# Reading the interface of a minibinder for ribosome-binding factor A

The starting design is a 64-residue helical minibinder that sits against helices and a loop of its target, bacterial ribosome-binding factor A. All structures and outcomes here are computed predictions, unverified by measurement.

Starting design: SREELFRRLDEIFKEMFSSIFWAEKFRREMERLGENYTEENIRRVLTEYGVEEKEIEEFLELLQ

Target: MPREFSRASRVSEVIQREVAVIIQKEMQDPRVADVTITYTKMSRDMSTARVHFIRPGDEQAIKDTLRVLKKAAGFIRHELAGRVDLRYIPNIRFFYDASVERGRHVTELIDQAMSRDPSRDESGE

In silico complex, binder last:
């Protein structure tokens, strides 16, 4: 149901989509090739878009990607200004989305505990 | 030389920002402002693009 979208939600959605395109089309580097943007939140005053991403690889790969994206944020914002019809173009900040990893880890712990629970399925499939 | 300067700018943009394409846009902005490639003018343009002071210093160091 799209009629309940707030202005902040609409702006964040547009920014998320266009930032992803800018990274894909204008940055040709292994450090950003596998970035997937997971969600984007606007600051309270709408001055900053907090763009969260994931990527495959180890902690060093994540650090390298974050370093490049942080350095490129100004140029990404400048490209964004030419792509969107917004009165005010927010500053862009990038964050690694650790919530997917935390959620997966918690699920793994629950599954391990359930495997030790005798109430677990005994049908022997 | 100007050709050498542009080659170095391409290398810096590739390394720092992962985009040679943005090096061309940067050069156009410098020229639209009527600019010599002085440190002061480079800082001005990079600041307008929202590049932070730390990265501006890195850029200028690499350009030397």
């Amino acid at each position: 149901m799209p009629r309940e979208f707030s202005r902040a939600s609409r702006v964040s959605e547009v920014i998320q989509r266009e930032v992803a395109v800018i990274i894909q089309k204008e940055m040709q580097d292994p450090r950003v090739a596998d970035v997937t943007i997971t969600y984007t939140k606007m600051s309270r005053d709408m001055s900053t878009a907090r763009v969260h991403f994931i990527r495959p690889g180890d902690e060093q790969a994540i650090k390298d990607t974050l370093r490049v994206l942080k350095k490129a944020a100004g140029f990404i914002r400048h490209e964004l200004a030419g792509r969107v019809d917004l009165r005010y173009i927010p500053n862009i900040r990038f964050f690694y989305d650790a919530s997917v990893e935390r959620g997966r880890h918690v699920t793994e712990l629950i599954d391990q505990a359930m495997s030790r629970d005798p109430s677990r399925d005994e049908s022997g499939e | 030389s100007r050709e050498e300067l542009f080659r170095r700018l391409d290398e810096i943009f590739k390394e720092m920002f992962s985009s040679i394409f943005w090096a061309e846009k940067f050069r156009r902005e410098m020229e639209r402002l009527g600019e010599n490639y002085t440190e002061e003018n480079i800082r001005r343009v990079l600041t307008e693009y929202g590049v932070e002071e730390k990265e501006i210093e890195e850029f200028l160091e690499l350009l030397q």

Binder residues F13, F17, W22, L46, Y49 and V51 gather around target F75. The binder's S18 and S19 follow the target's stretch from E26 to D29, while binder K25 and E58 form salt bridges with target E79 and K71, respectively.

Each variant is made from, and compared with, the best design so far, called the reference.

## Around target F75, H78 and K71

What is your call on Y to F at binder position 49: keep, cut or indifferent?

Result: Cut; predicted binding worsens greatly. Y49, in the binder's third helix, rests against target F75 and H78, and the variant cannot be placed reliably. Phenylalanine lacks only the hydroxyl, which suggests that this group matters, though the contacts do not show why.

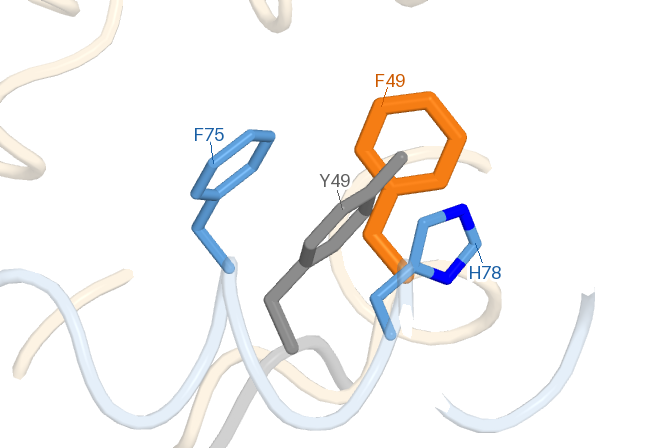
Y to F at position 49, with the old side chain gray, the new one orange, and target F75 and H78 blue. Only one of the repeated predictions is pictured each time, with dashes for its possible hydrogen bonds; the text counts only contacts that most of the models share.

Does Y to I at binder position 49 impair predicted binding?

Result: Yes, severely. Again, no dependable pose emerges. A shorter, branched side chain probably cannot replace tyrosine's broad ring against target F75 and H78.

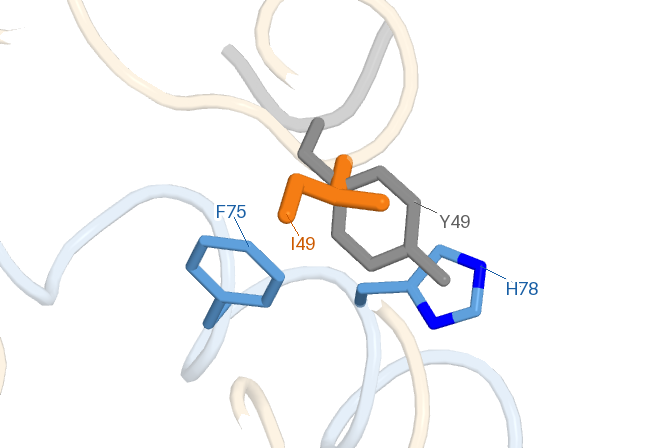
Y to I at position 49, laid onto the reference pose beside target F75 and H78.

Would you expect E to N at binder position 58 to give tighter or looser binding?

Result: Much looser, by prediction. E58, in the binder's fourth helix, pairs with the positive charge of target K71. Neutral asparagine cannot form that salt bridge, which may be why the variant's placement is uncertain.

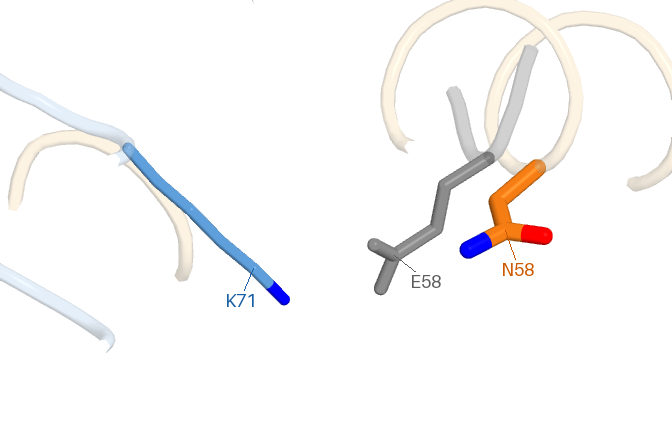
E to N at position 58, laid onto the reference pose beside target K71.

## The target's loop and the neighbouring helices

Should you worry about S to P at binder position 18 together with F to V at position 21?

Result: Yes, binding is predicted to worsen sharply. In the reference, binder S18 lies against target M27 and hydrogen-bonds to D29 and the backbone of Q28, while binder F21 leans on target E26. The variant has no trustworthy pose. Proline restricts the backbone and valine has less reach, so either could be responsible.

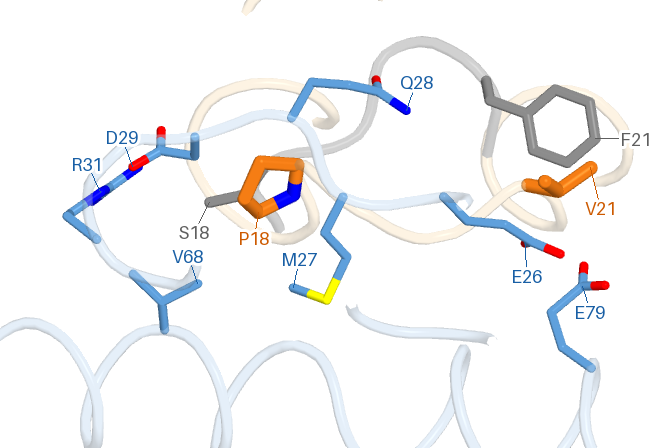
S to P at position 18 and F to V at position 21, laid onto the reference pose near target E26 to D29.

Keep, cut or indifferent: how do you judge S to G at binder position 18?

Result: Keep; predicted binding improves greatly, and this becomes the reference. Glycine gives up serine's hydrogen bonds and only grazes the target's loop, but binder K14 gains a backbone hydrogen bond to target R31. A smaller, more flexible residue may let the binder's loop settle better.

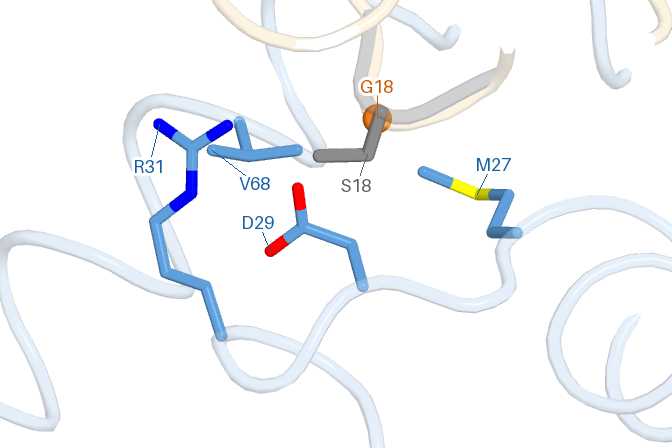
S to G at position 18, near target M27, D29, R31 and V68.

Does L to V at binder position 46 weaken modelled binding?

Result: Yes, by a wide margin. In the reference, this third-helix leucine merely brushes target F75, yet valine leaves the pose unresolved. So light a contact explains little; valine may instead disturb the binder's own helix or core.

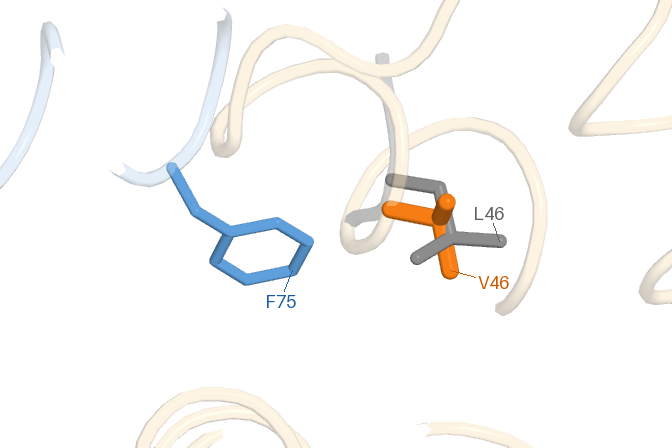
L to V at position 46, laid onto the reference pose beside target F75.

With F to K at binder position 21, is binding predicted to be tighter or looser?

Result: Tighter in the model, so the edit joins the reference. Lysine, in the second helix, still lies along target E26 and adds a hydrogen bond to the backbone of target K25. Binder W22 also switches its hydrogen bond from target E26 to E79. A long chain with a charged tip seems to suit this polar edge.

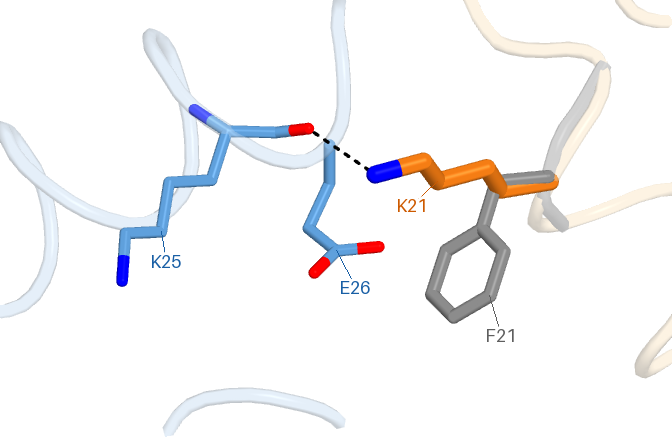
F to K at position 21, beside target K25 and E26.

Is there cause for concern in K to M at binder position 21 plus E to M at position 58?

Result: Yes, expected binding is far weaker. Binder M21 stays against target E26 but loses the bond to the target's backbone, and binder W22 returns its hydrogen bond to E26. Binder M58 only skims target K71, with no salt bridge. Both losses plausibly contribute.

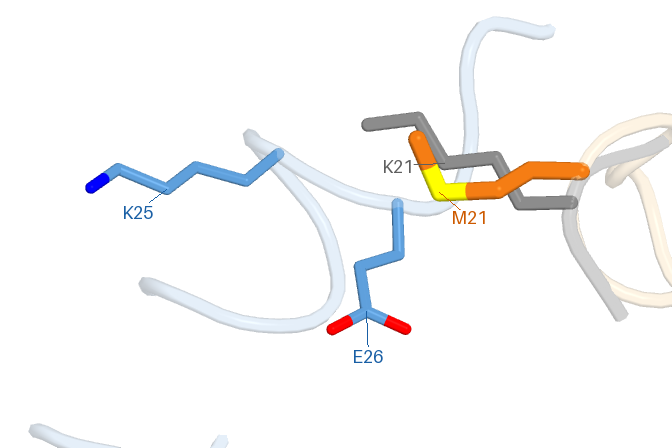
K to M at position 21, beside target K25 and E26.

## The hydrophobic patch and its rim

Would you keep, cut or shrug at F to M at binder position 17 with G to A at position 18?

Result: Cut; modelled binding falls steeply. F17, in the binder's first helix, nestles against target K71, A72 and F75, and the variant finds no reliable placement. The cause could be the missing ring, a more crowded loop, or both.

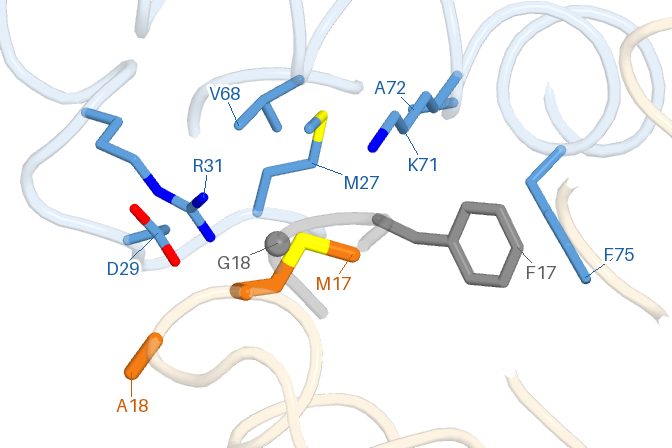
F to M at position 17 and G to A at position 18, laid onto the reference pose near target M27, D29, K71 and F75.

Does K to R at binder position 14, with F to L at position 17, impair predicted binding?

Result: Yes, heavily. No convincing pose remains. Binder K14 bonds to target R31 through its backbone, which arginine could also do. Suspicion therefore falls on losing the ring against target F75, though the edits are not separated.

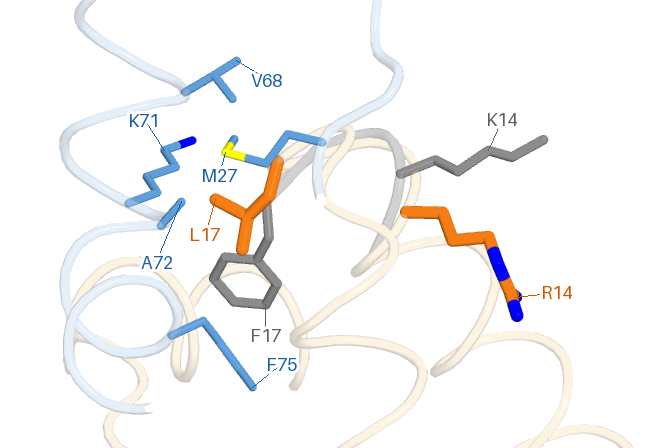
K to R at position 14 and F to L at position 17, laid onto the reference pose near target K71, A72 and F75.

On the present reference, would you expect Y to I at binder position 49 to tighten or loosen binding?

Result: It greatly loosens predicted binding. The binder adopts a different pose, in which isoleucine has no lasting contact with the target. Tyrosine's fit against target F75 and H78 probably helps set the orientation.

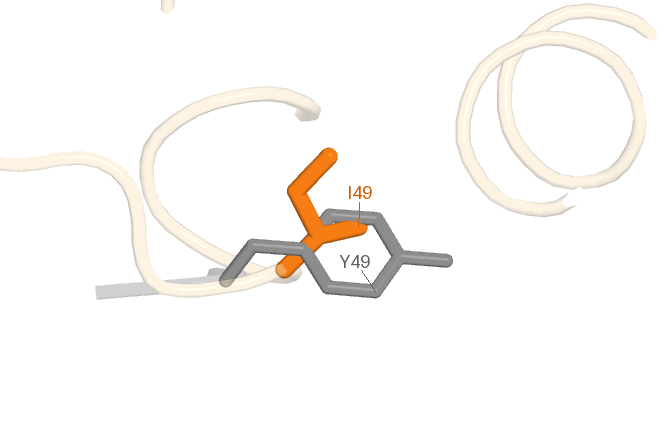
Y to I at position 49, with the reference binder laid onto the new pose and no target residue near enough to draw.

Should E to G at binder position 35, with E to D at position 55, make you uneasy?

Result: No, the pair is predicted to enhance binding, and both edits enter the reference. Position 35, in a loop, has no steady target contact before or after. Position 55, in the fourth helix, meets target K71 with either acid. The contacts do not explain the gain.

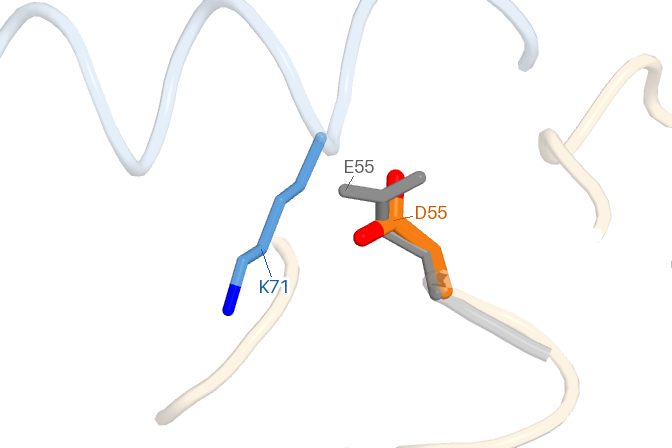
E to D at position 55, beside target K71.

What is your call on M to Y at binder position 16 with F to V at position 17?

Result: Cut; computed binding is much worse. Binder M16 only brushes target V68 and K71, whereas Y16 rests on K71. Binder V17 touches target A72 and F75 instead of K71 and F75, and binder K25 gains packing against target E79. The new contacts may not make up for the lost ring at 17, but either edit could be at fault.

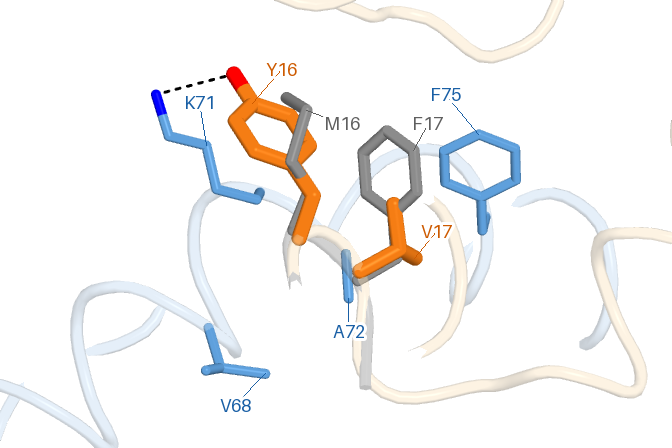
M to Y at position 16 and F to V at position 17, near target V68, K71, A72 and F75.

Does W to Y at binder position 22 harm expected binding?

Result: Yes, drastically. From the second helix, tryptophan spans target E26, M27, A72, F75, I76 and E79. Tyrosine retains just the F75 packing and the E79 hydrogen bond. Binder K21 gains a salt bridge to target E26, but binder S19 and K21 lose their bonds to the target's backbone, and binder K25 loses its salt bridge. The larger ring system appears to seat this whole region.

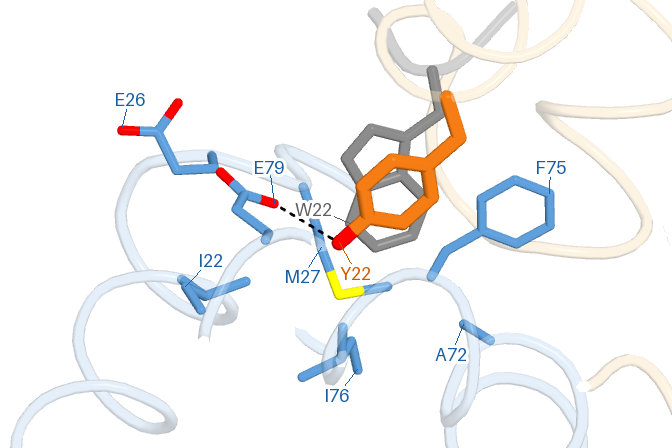
W to Y at position 22, among target I22, E26, M27, A72, F75, I76 and E79.

## Backbone contacts at target E26 and R31

Does M to K at binder position 16, with S to D at position 19, give tighter or looser modelled binding?

Result: Far looser, the model predicts. In the reference, binder loop residue S19 hydrogen-bonds to the backbone of target E26; the variant's pose is uncertain. Aspartate near target E26 and lysine near target K71 could each bring like charges together.

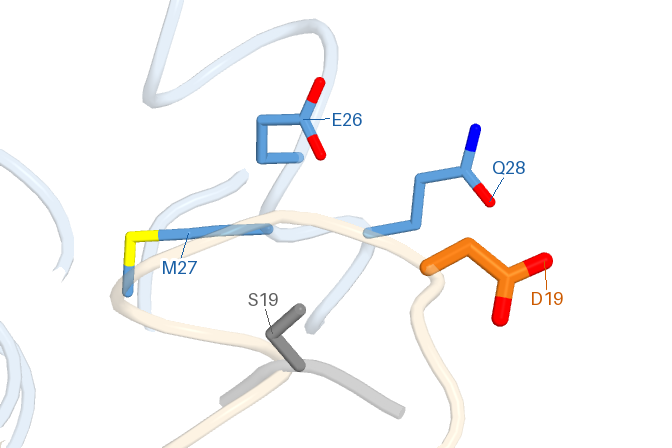
S to D at position 19, laid onto the reference pose beside target E26, M27 and Q28.

Need you worry about K to A at binder position 14 with D to N at position 55?

Result: No, predicted binding is about the same, and the reference stays. Binder A14 keeps the backbone bond to target R31, and binder N55 still meets target K71. Neither charge seems essential, at least when both go together.

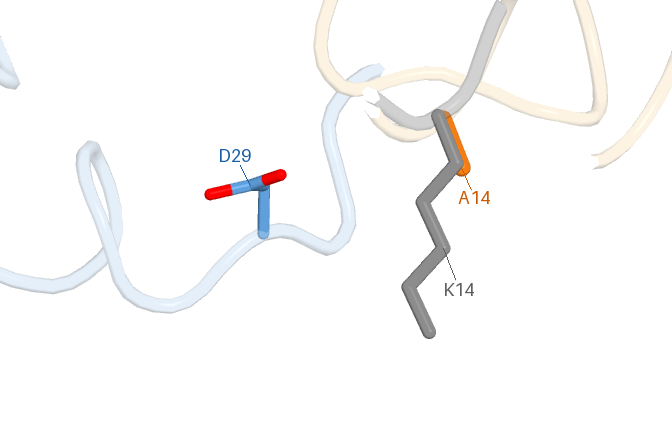
K to A at position 14, near target D29.

## The whole interface

The best design carries S to G at position 18, F to K at position 21, E to G at position 35 and E to D at position 55. Its interface is confidently modelled, and it is predicted to bind far better than the start.

Final design: SREELFRRLDEIFKEMFGSIKWAEKFRREMERLGGNYTEENIRRVLTEYGVEEKDIEEFLELLQ

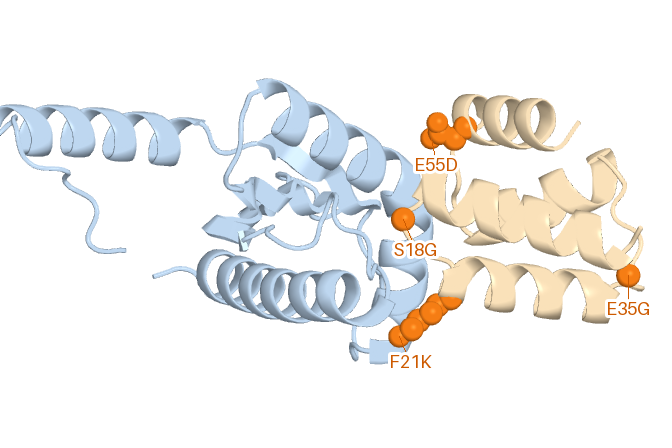
The final complex, with the target pale blue, the binder pale orange and the side chains that differ from the start as orange spheres.

The predictions favor aromatic binder residues around target F75: tryptophan at 22, tyrosine at 49 and, judging from paired edits, phenylalanine at 17, with leucine retained at 46. Along the target's loop and the adjoining helix end, they favor glycine at binder position 18, lysine at 21 and probably serine at 19. An acid at binder position 58 suits target K71, while binder positions 14 and 55 look more tolerant.

They argue against shrinking the aromatic side chains, removing the hydroxyl at 49 or neutralizing 58 and, less certainly, against stiffening the binder's loop or placing like charges across the interface.